Tuning a minibinder against a DUF4242 domain protein

The target is a DUF4242 domain-containing protein from Mycobacteriaceae, and the binder is a 63-residue minibinder.

Target sequence: MTVPVPCYLVEWYHSVTDEPLDDTAARLKDSAVSMSAQGSRVQLLNLLSVPTDEVLFAVFTADSASTVAQTCDRAGFPPQRVSTATEVDVLRAP

Starting binder sequence: SPPPTRAESKAAFFRLRSLAQERGFSTKVANDIASEGFEEWKRQGGEVEAIPEIARETAKKFQ

The target site spans strand residues L9, E11, E54, V55, Q80, R81 and S83, loop residues Y13 to V16, D18 and P78, and helical residues D53 and D73. The binder meets it with an N-terminal loop and two helices. Every effect on binding described here is a computed judgment of a predicted structure, and nothing is measured. Each variant is made from the baseline, the best design so far, and compared with it. All mutations are in the binder.

1. When introduced into this binder, F38->N is predicted to impair binding. In helix 2, F38 rests against target Y13 and Q80. With asparagine, the model cannot place the binder reliably, which suggests that a small polar group is a poor substitute for the ring's packing.

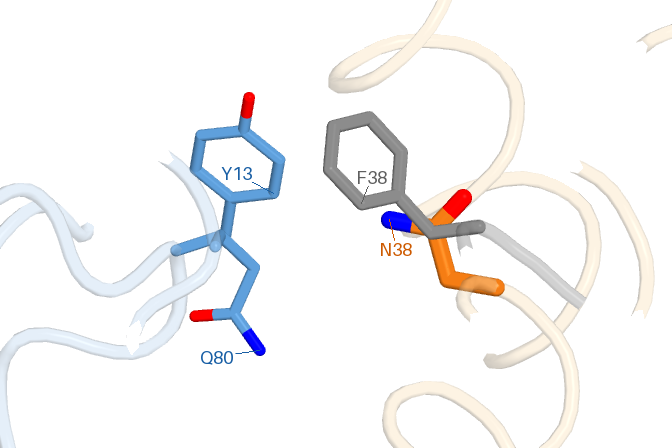
F38->N, with the old side chain in gray, the new one in orange, and target Y13 and Q80 in blue. Each close-up shows one of several predicted models, with close polar atoms joined by dashes; the text goes by what most predictions agree on, which may be fewer bonds.

2. Per the model, binding after E39->R moves neither up nor down. This helix 2 side chain only grazes the target, at P79 before and P78 afterward, which may be why reversing its charge matters little. The baseline keeps E39.

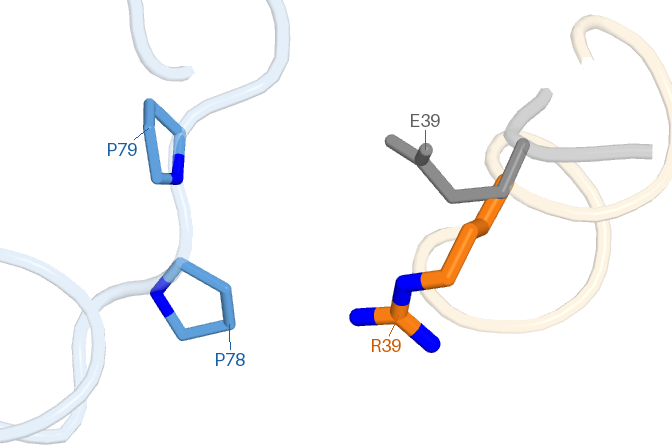
E39->R beside target P78 and P79.

3. For predicted binding, N31->D is neutral. In helix 2, N31 hydrogen-bonds to target S15, whereas aspartate lies against target H14. The exchange appears roughly even, and N31 stays.

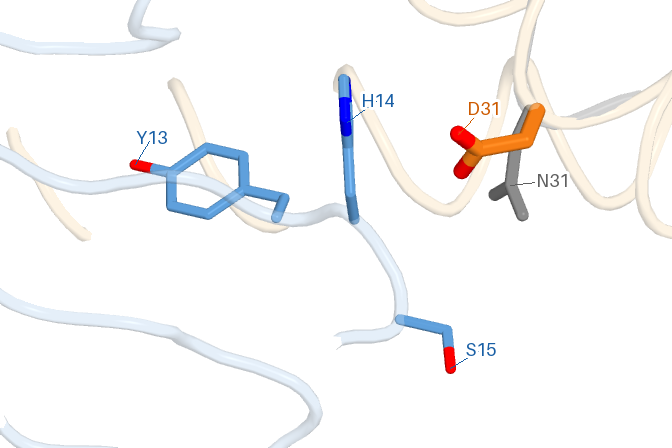
N31->D near target Y13, H14 and S15.

4. The computed binding outlook for S9->D is strongly positive. Serine in helix 1 touches target Y13 and hydrogen-bonds to target R81. Aspartate replaces these contacts with a salt bridge to R81, and this charge pairing probably explains the gain. Meanwhile, binder K42 loses its hydrogen bond to the target Q80 backbone and sits near the positive R81. This variant becomes the baseline.

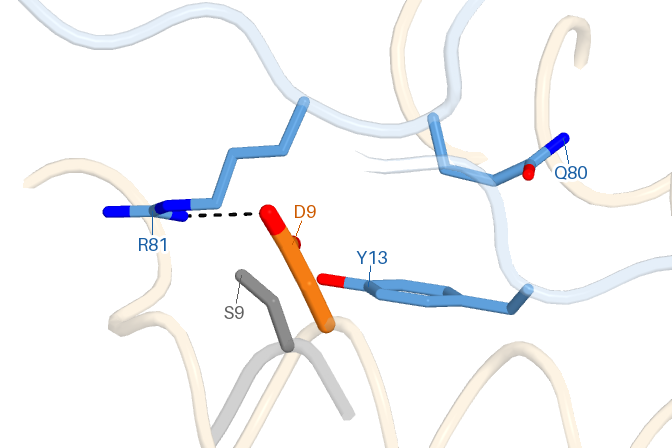
S9->D with target Y13, Q80 and R81.

5. Introduced together, R6->H and F13->V are predicted to impair binding severely. In helix 1, histidine reduces the R6 salt bridge with target E11 to a hydrogen bond. Valine still meets target Y13 and Q80, but offers less surface than phenylalanine. Binder P4 loses its backbone hydrogen bond to target R81, while binder S35 gains a bond to target Q80. Either mutation could be responsible, and neither is kept.

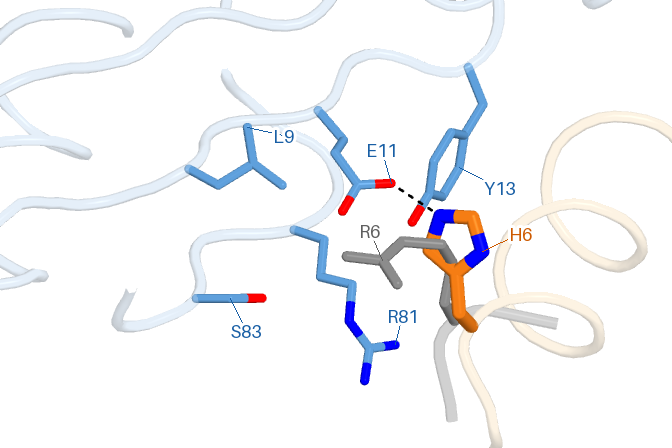
R6->H among target E11, Y13 and R81.

6. Modelled binding after R6->H with F13->K moves sharply downward. No dependable bound arrangement emerges, so the new contacts are unknown. Plausibly, the pair removes the charged partner of target E11 while putting a charge where a ring lay against target Y13 and Q80. The baseline stands.

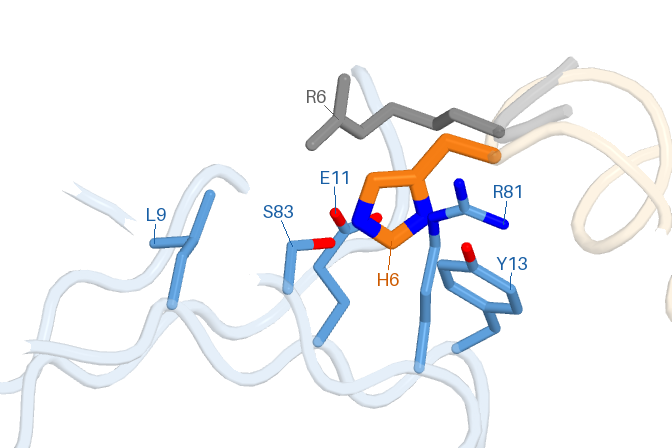
R6->H, with the variant overlaid on the earlier design's pose, near target E11, Y13 and R81.

7. For predicted binding, D9->E with S35->Y is highly detrimental. Glutamate retains the salt bridge to target R81. In helix 2, where serine only skims target H14 and Q80, tyrosine reaches target V16 and P78 and hydrogen-bonds to the P78 backbone. Other hydrogen bonds appear too, though the one from the binder P4 backbone to R81 disappears. Added contacts do not guarantee a better interface, and the pair is dropped.

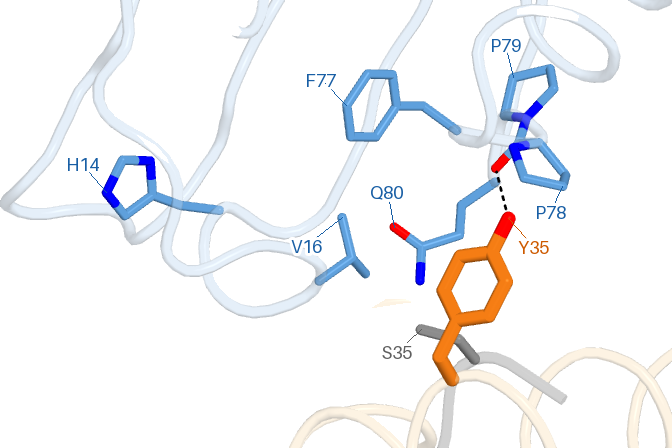
S35->Y with target H14, V16, P78 and Q80.

8. The computed binding outlook for T5->D with F38->Q is strongly negative. Binder loop position 5 keeps its backbone hydrogen bond to target R81, and glutamine touches target Q80 as phenylalanine does. The contacts do not explain the drop, although loss of the ring is one candidate. Neither mutation is kept.

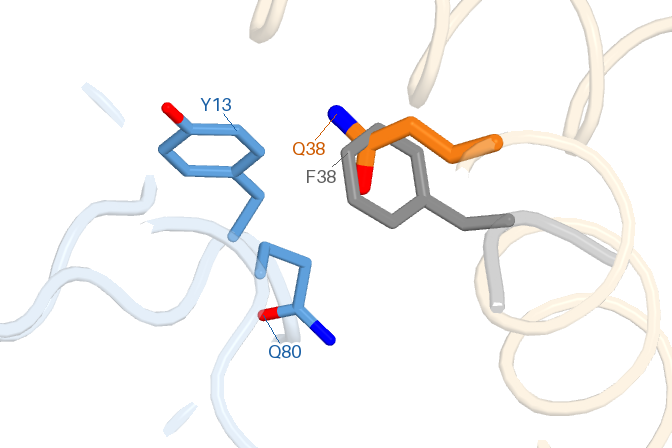
F38->Q beside target Y13 and Q80.

9. When introduced together, F14->K and S35->V are predicted to improve binding. In helix 1, F14 lies against target Y13 and E54, whereas lysine forms a salt bridge with E54, seemingly a better match for that acidic surface. Valine, like serine before it, makes only glancing contact around target H14 and Q80, now also brushing P78. Their contributions cannot be separated, and both enter the baseline.

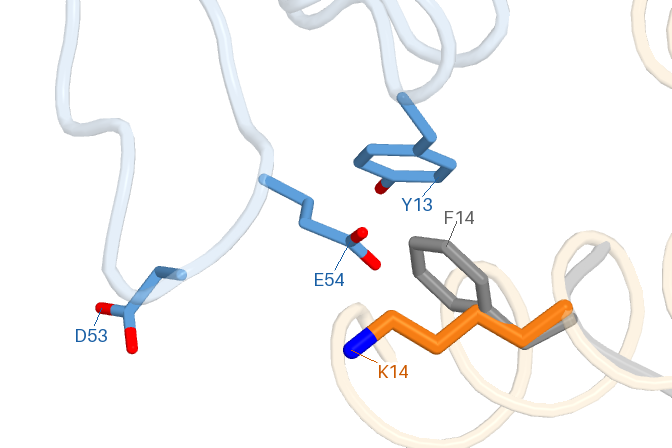
F14->K near target Y13, D53 and E54.

10. Per the model, binding after K10->V with K28->L moves downward. Valine in helix 1 preserves contact with target Y13 but cannot make lysine's hydrogen bond to the target D53 backbone. In helix 2, leucine meets target V16, where K28 has no stable contact in the baseline. The lost bond may outweigh the new packing, and both lysines stay.

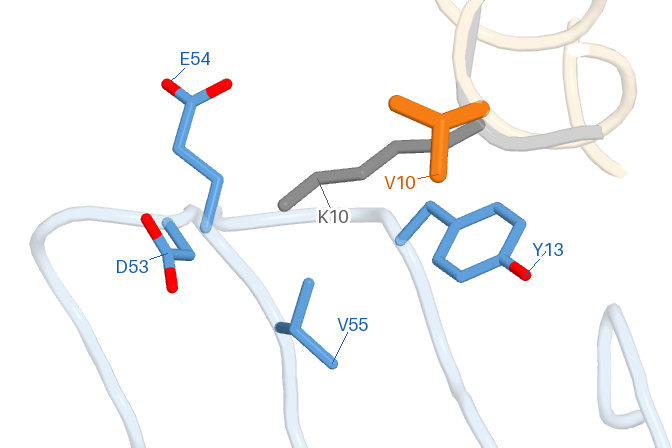
K10->V with target Y13, D53, E54 and V55.

11. For predicted binding, R6->H alone is detrimental. Arginine lies against target E11 and R81 and forms a salt bridge with E11. Histidine hydrogen-bonds to both and avoids the like-charge approach to R81, but gives up the bridge, which appears to be worth more. R6 is retained.

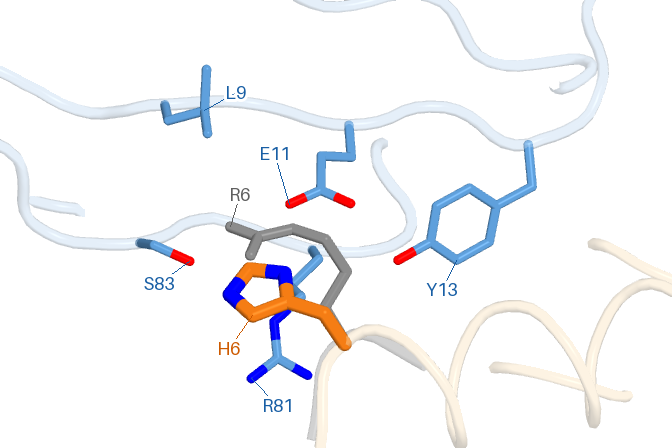
R6->H beside target L9, E11, R81 and S83.

12. The computed binding outlook for K42->A with G46->A is positive. K42 in helix 2 holds a positive charge near target R81, so alanine may relieve repulsion. Alanine at loop position 46 might also stiffen the binder. Neither alanine makes lasting contact with the target, and neither is tested alone. Both join the baseline.

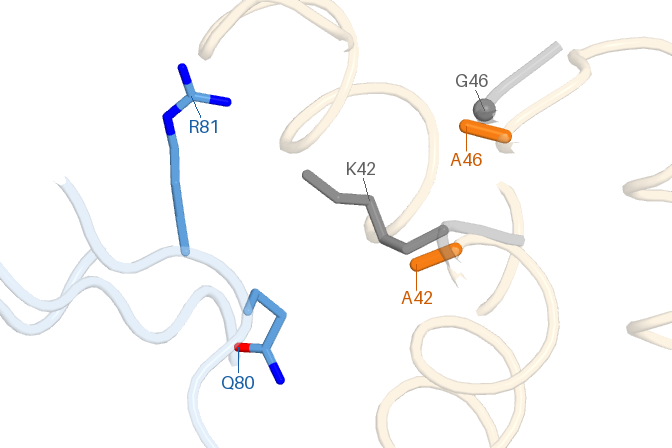
K42->A and G46->A with target Q80 and R81.

13. Introduced together, R6->K and D9->N are predicted to impair binding greatly. The original helix 1 residues form salt bridges with target E11 and R81, respectively, and the variant has no reliable placement. Lysine keeps the charge but lacks arginine's reach and forked tip, and asparagine is uncharged, so both pairings may suffer. The baseline is unchanged.

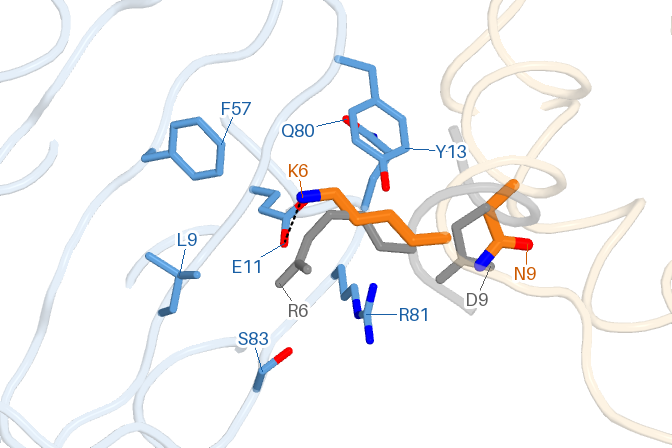
R6->K and D9->N near target E11, Y13 and R81.

14. Modelled binding after N31->I stays about level. Both side chains rest on target H14, and binder D9 picks up contact with target Y13. As with aspartate earlier, the result suggests that the amide at position 31 is dispensable. With no clear gain, N31 remains.

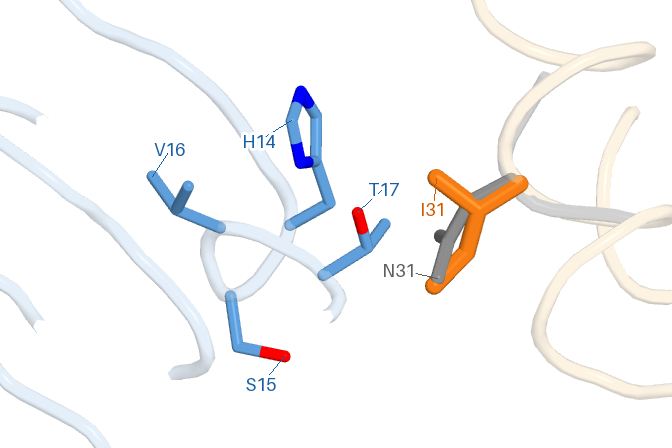
N31->I beside target H14, S15 and V16.

15. For predicted binding, R6->Y with N31->Q is very detrimental. Tyrosine leans on target E11 and Y13 but forms no salt bridge. Glutamine keeps contact with target H14 and adds a hydrogen bond to the target Y13 backbone, while binder F13 loses touch with H14. Given the tolerance at position 31 so far, losing arginine is the likelier cause. Both mutations are discarded.

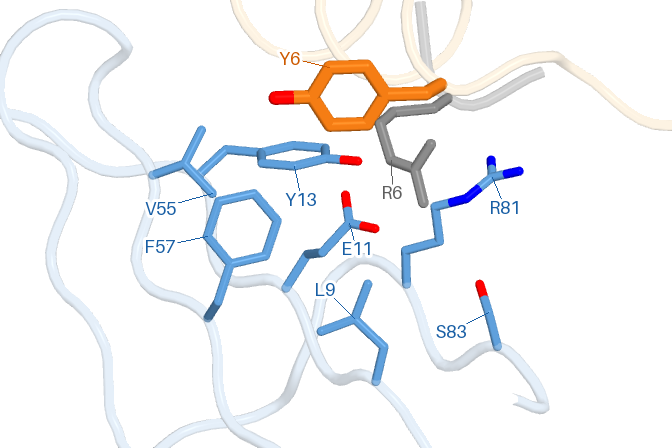
R6->Y among target E11, Y13, V55 and R81.

16. The computed binding outlook for T5->S with D9->S is negative. Position 9 returns to touching target Y13 and hydrogen-bonding to target R81, without the salt bridge. Position 5 loses its backbone hydrogen bond and merely brushes R81. Both changes plausibly loosen the hold on that arginine, and neither is adopted.

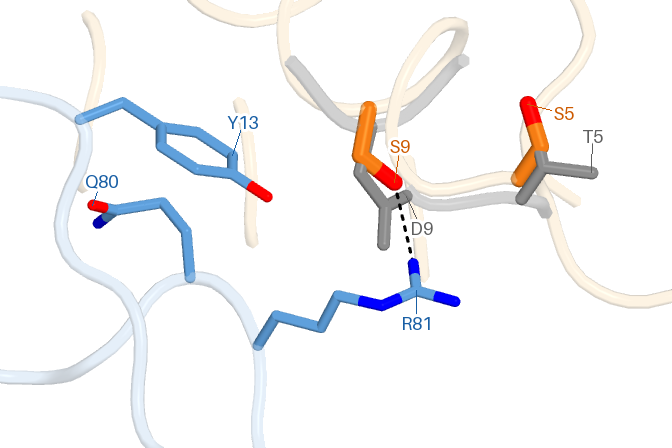
D9->S and T5->S with target Y13, Q80 and R81.

17. When introduced into this binder, T5->W is predicted to impair binding severely. T5 bonds to target R81 through its backbone, yet its side chain seems to matter too, since tryptophan leaves the model without a trustworthy complex. The bulky ring may keep the loop from settling against the target. T5 stays.

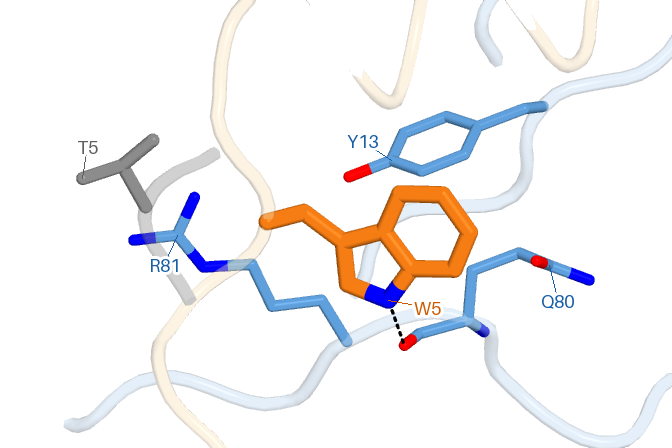
T5->W near target Y13, Q80 and R81.

18. Per the model, binding after D9->E alone moves steeply downward. Glutamate keeps the salt bridge and lies against target R81, but binder P4 and T5 both lose their backbone hydrogen bonds to that residue. The extra methylene probably disturbs the geometry that lets R81 engage helix and loop together, which could also account for variant 7. D9 is retained.

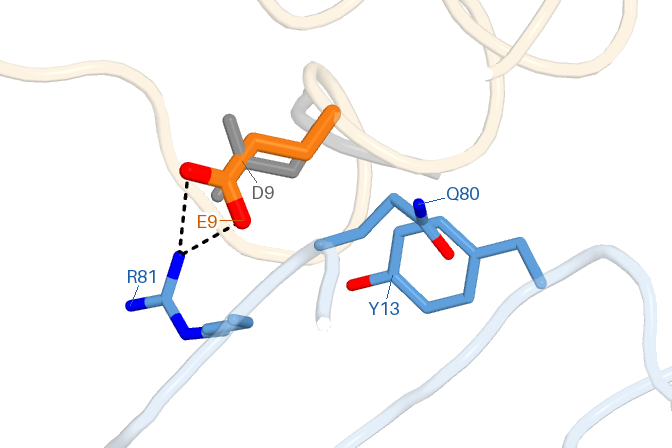
D9->E beside target Y13, Q80 and R81.

The best design is variant 12, which carries S9->D, F14->K, S35->V, K42->A and G46->A. Its interface is modelled with confidence, and its predicted binding is far better than that of the starting design.

Final binder sequence: SPPPTRAEDKAAFKRLRSLAQERGFSTKVANDIAVEGFEEWARQGAEVEAIPEIARETAKKFQ

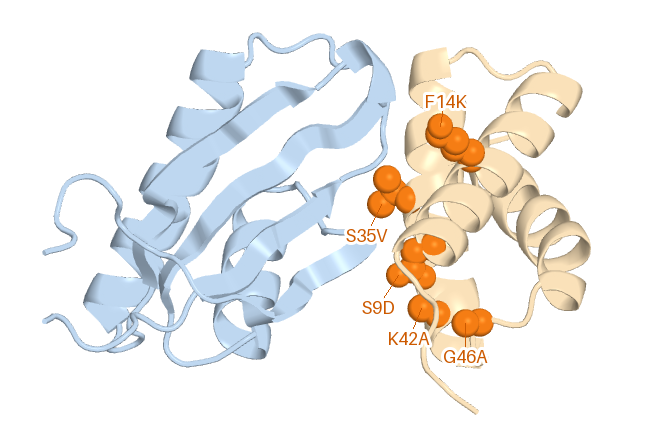
The final complex, with the target in pale blue, the binder in pale orange, and side chains that differ from the start as orange spheres.

The predictions favor a binder organized around target R81, with a short acidic side chain at binder position 9 and backbone hydrogen bonds from P4 and T5. Aspartate outperforms both serine and the longer glutamate. They also favor basic residues facing the target's acidic ones: binder R6 pairs with target E11, binder K14 and R17 pair with target E54, and binder K10 reaches the target D53 backbone. Aromatic binder residues supply packing, F13 against target Y13, H14 and Q80, and F38 against Q80.

At the edge, binder position 31 tolerates asparagine, aspartate or isoleucine, and position 39 accepts either charge. Small uncharged residues appear to suit positions 35, 42 and 46, although the evidence there, as for positions 10, 13 and 14, comes only from paired mutations. The predictions argue against replacing binder R6, lengthening or neutralizing D9, adding bulk at position 5, putting a polar amide at position 38 and, more tentatively, leaving a positive charge at position 42 beside target R81.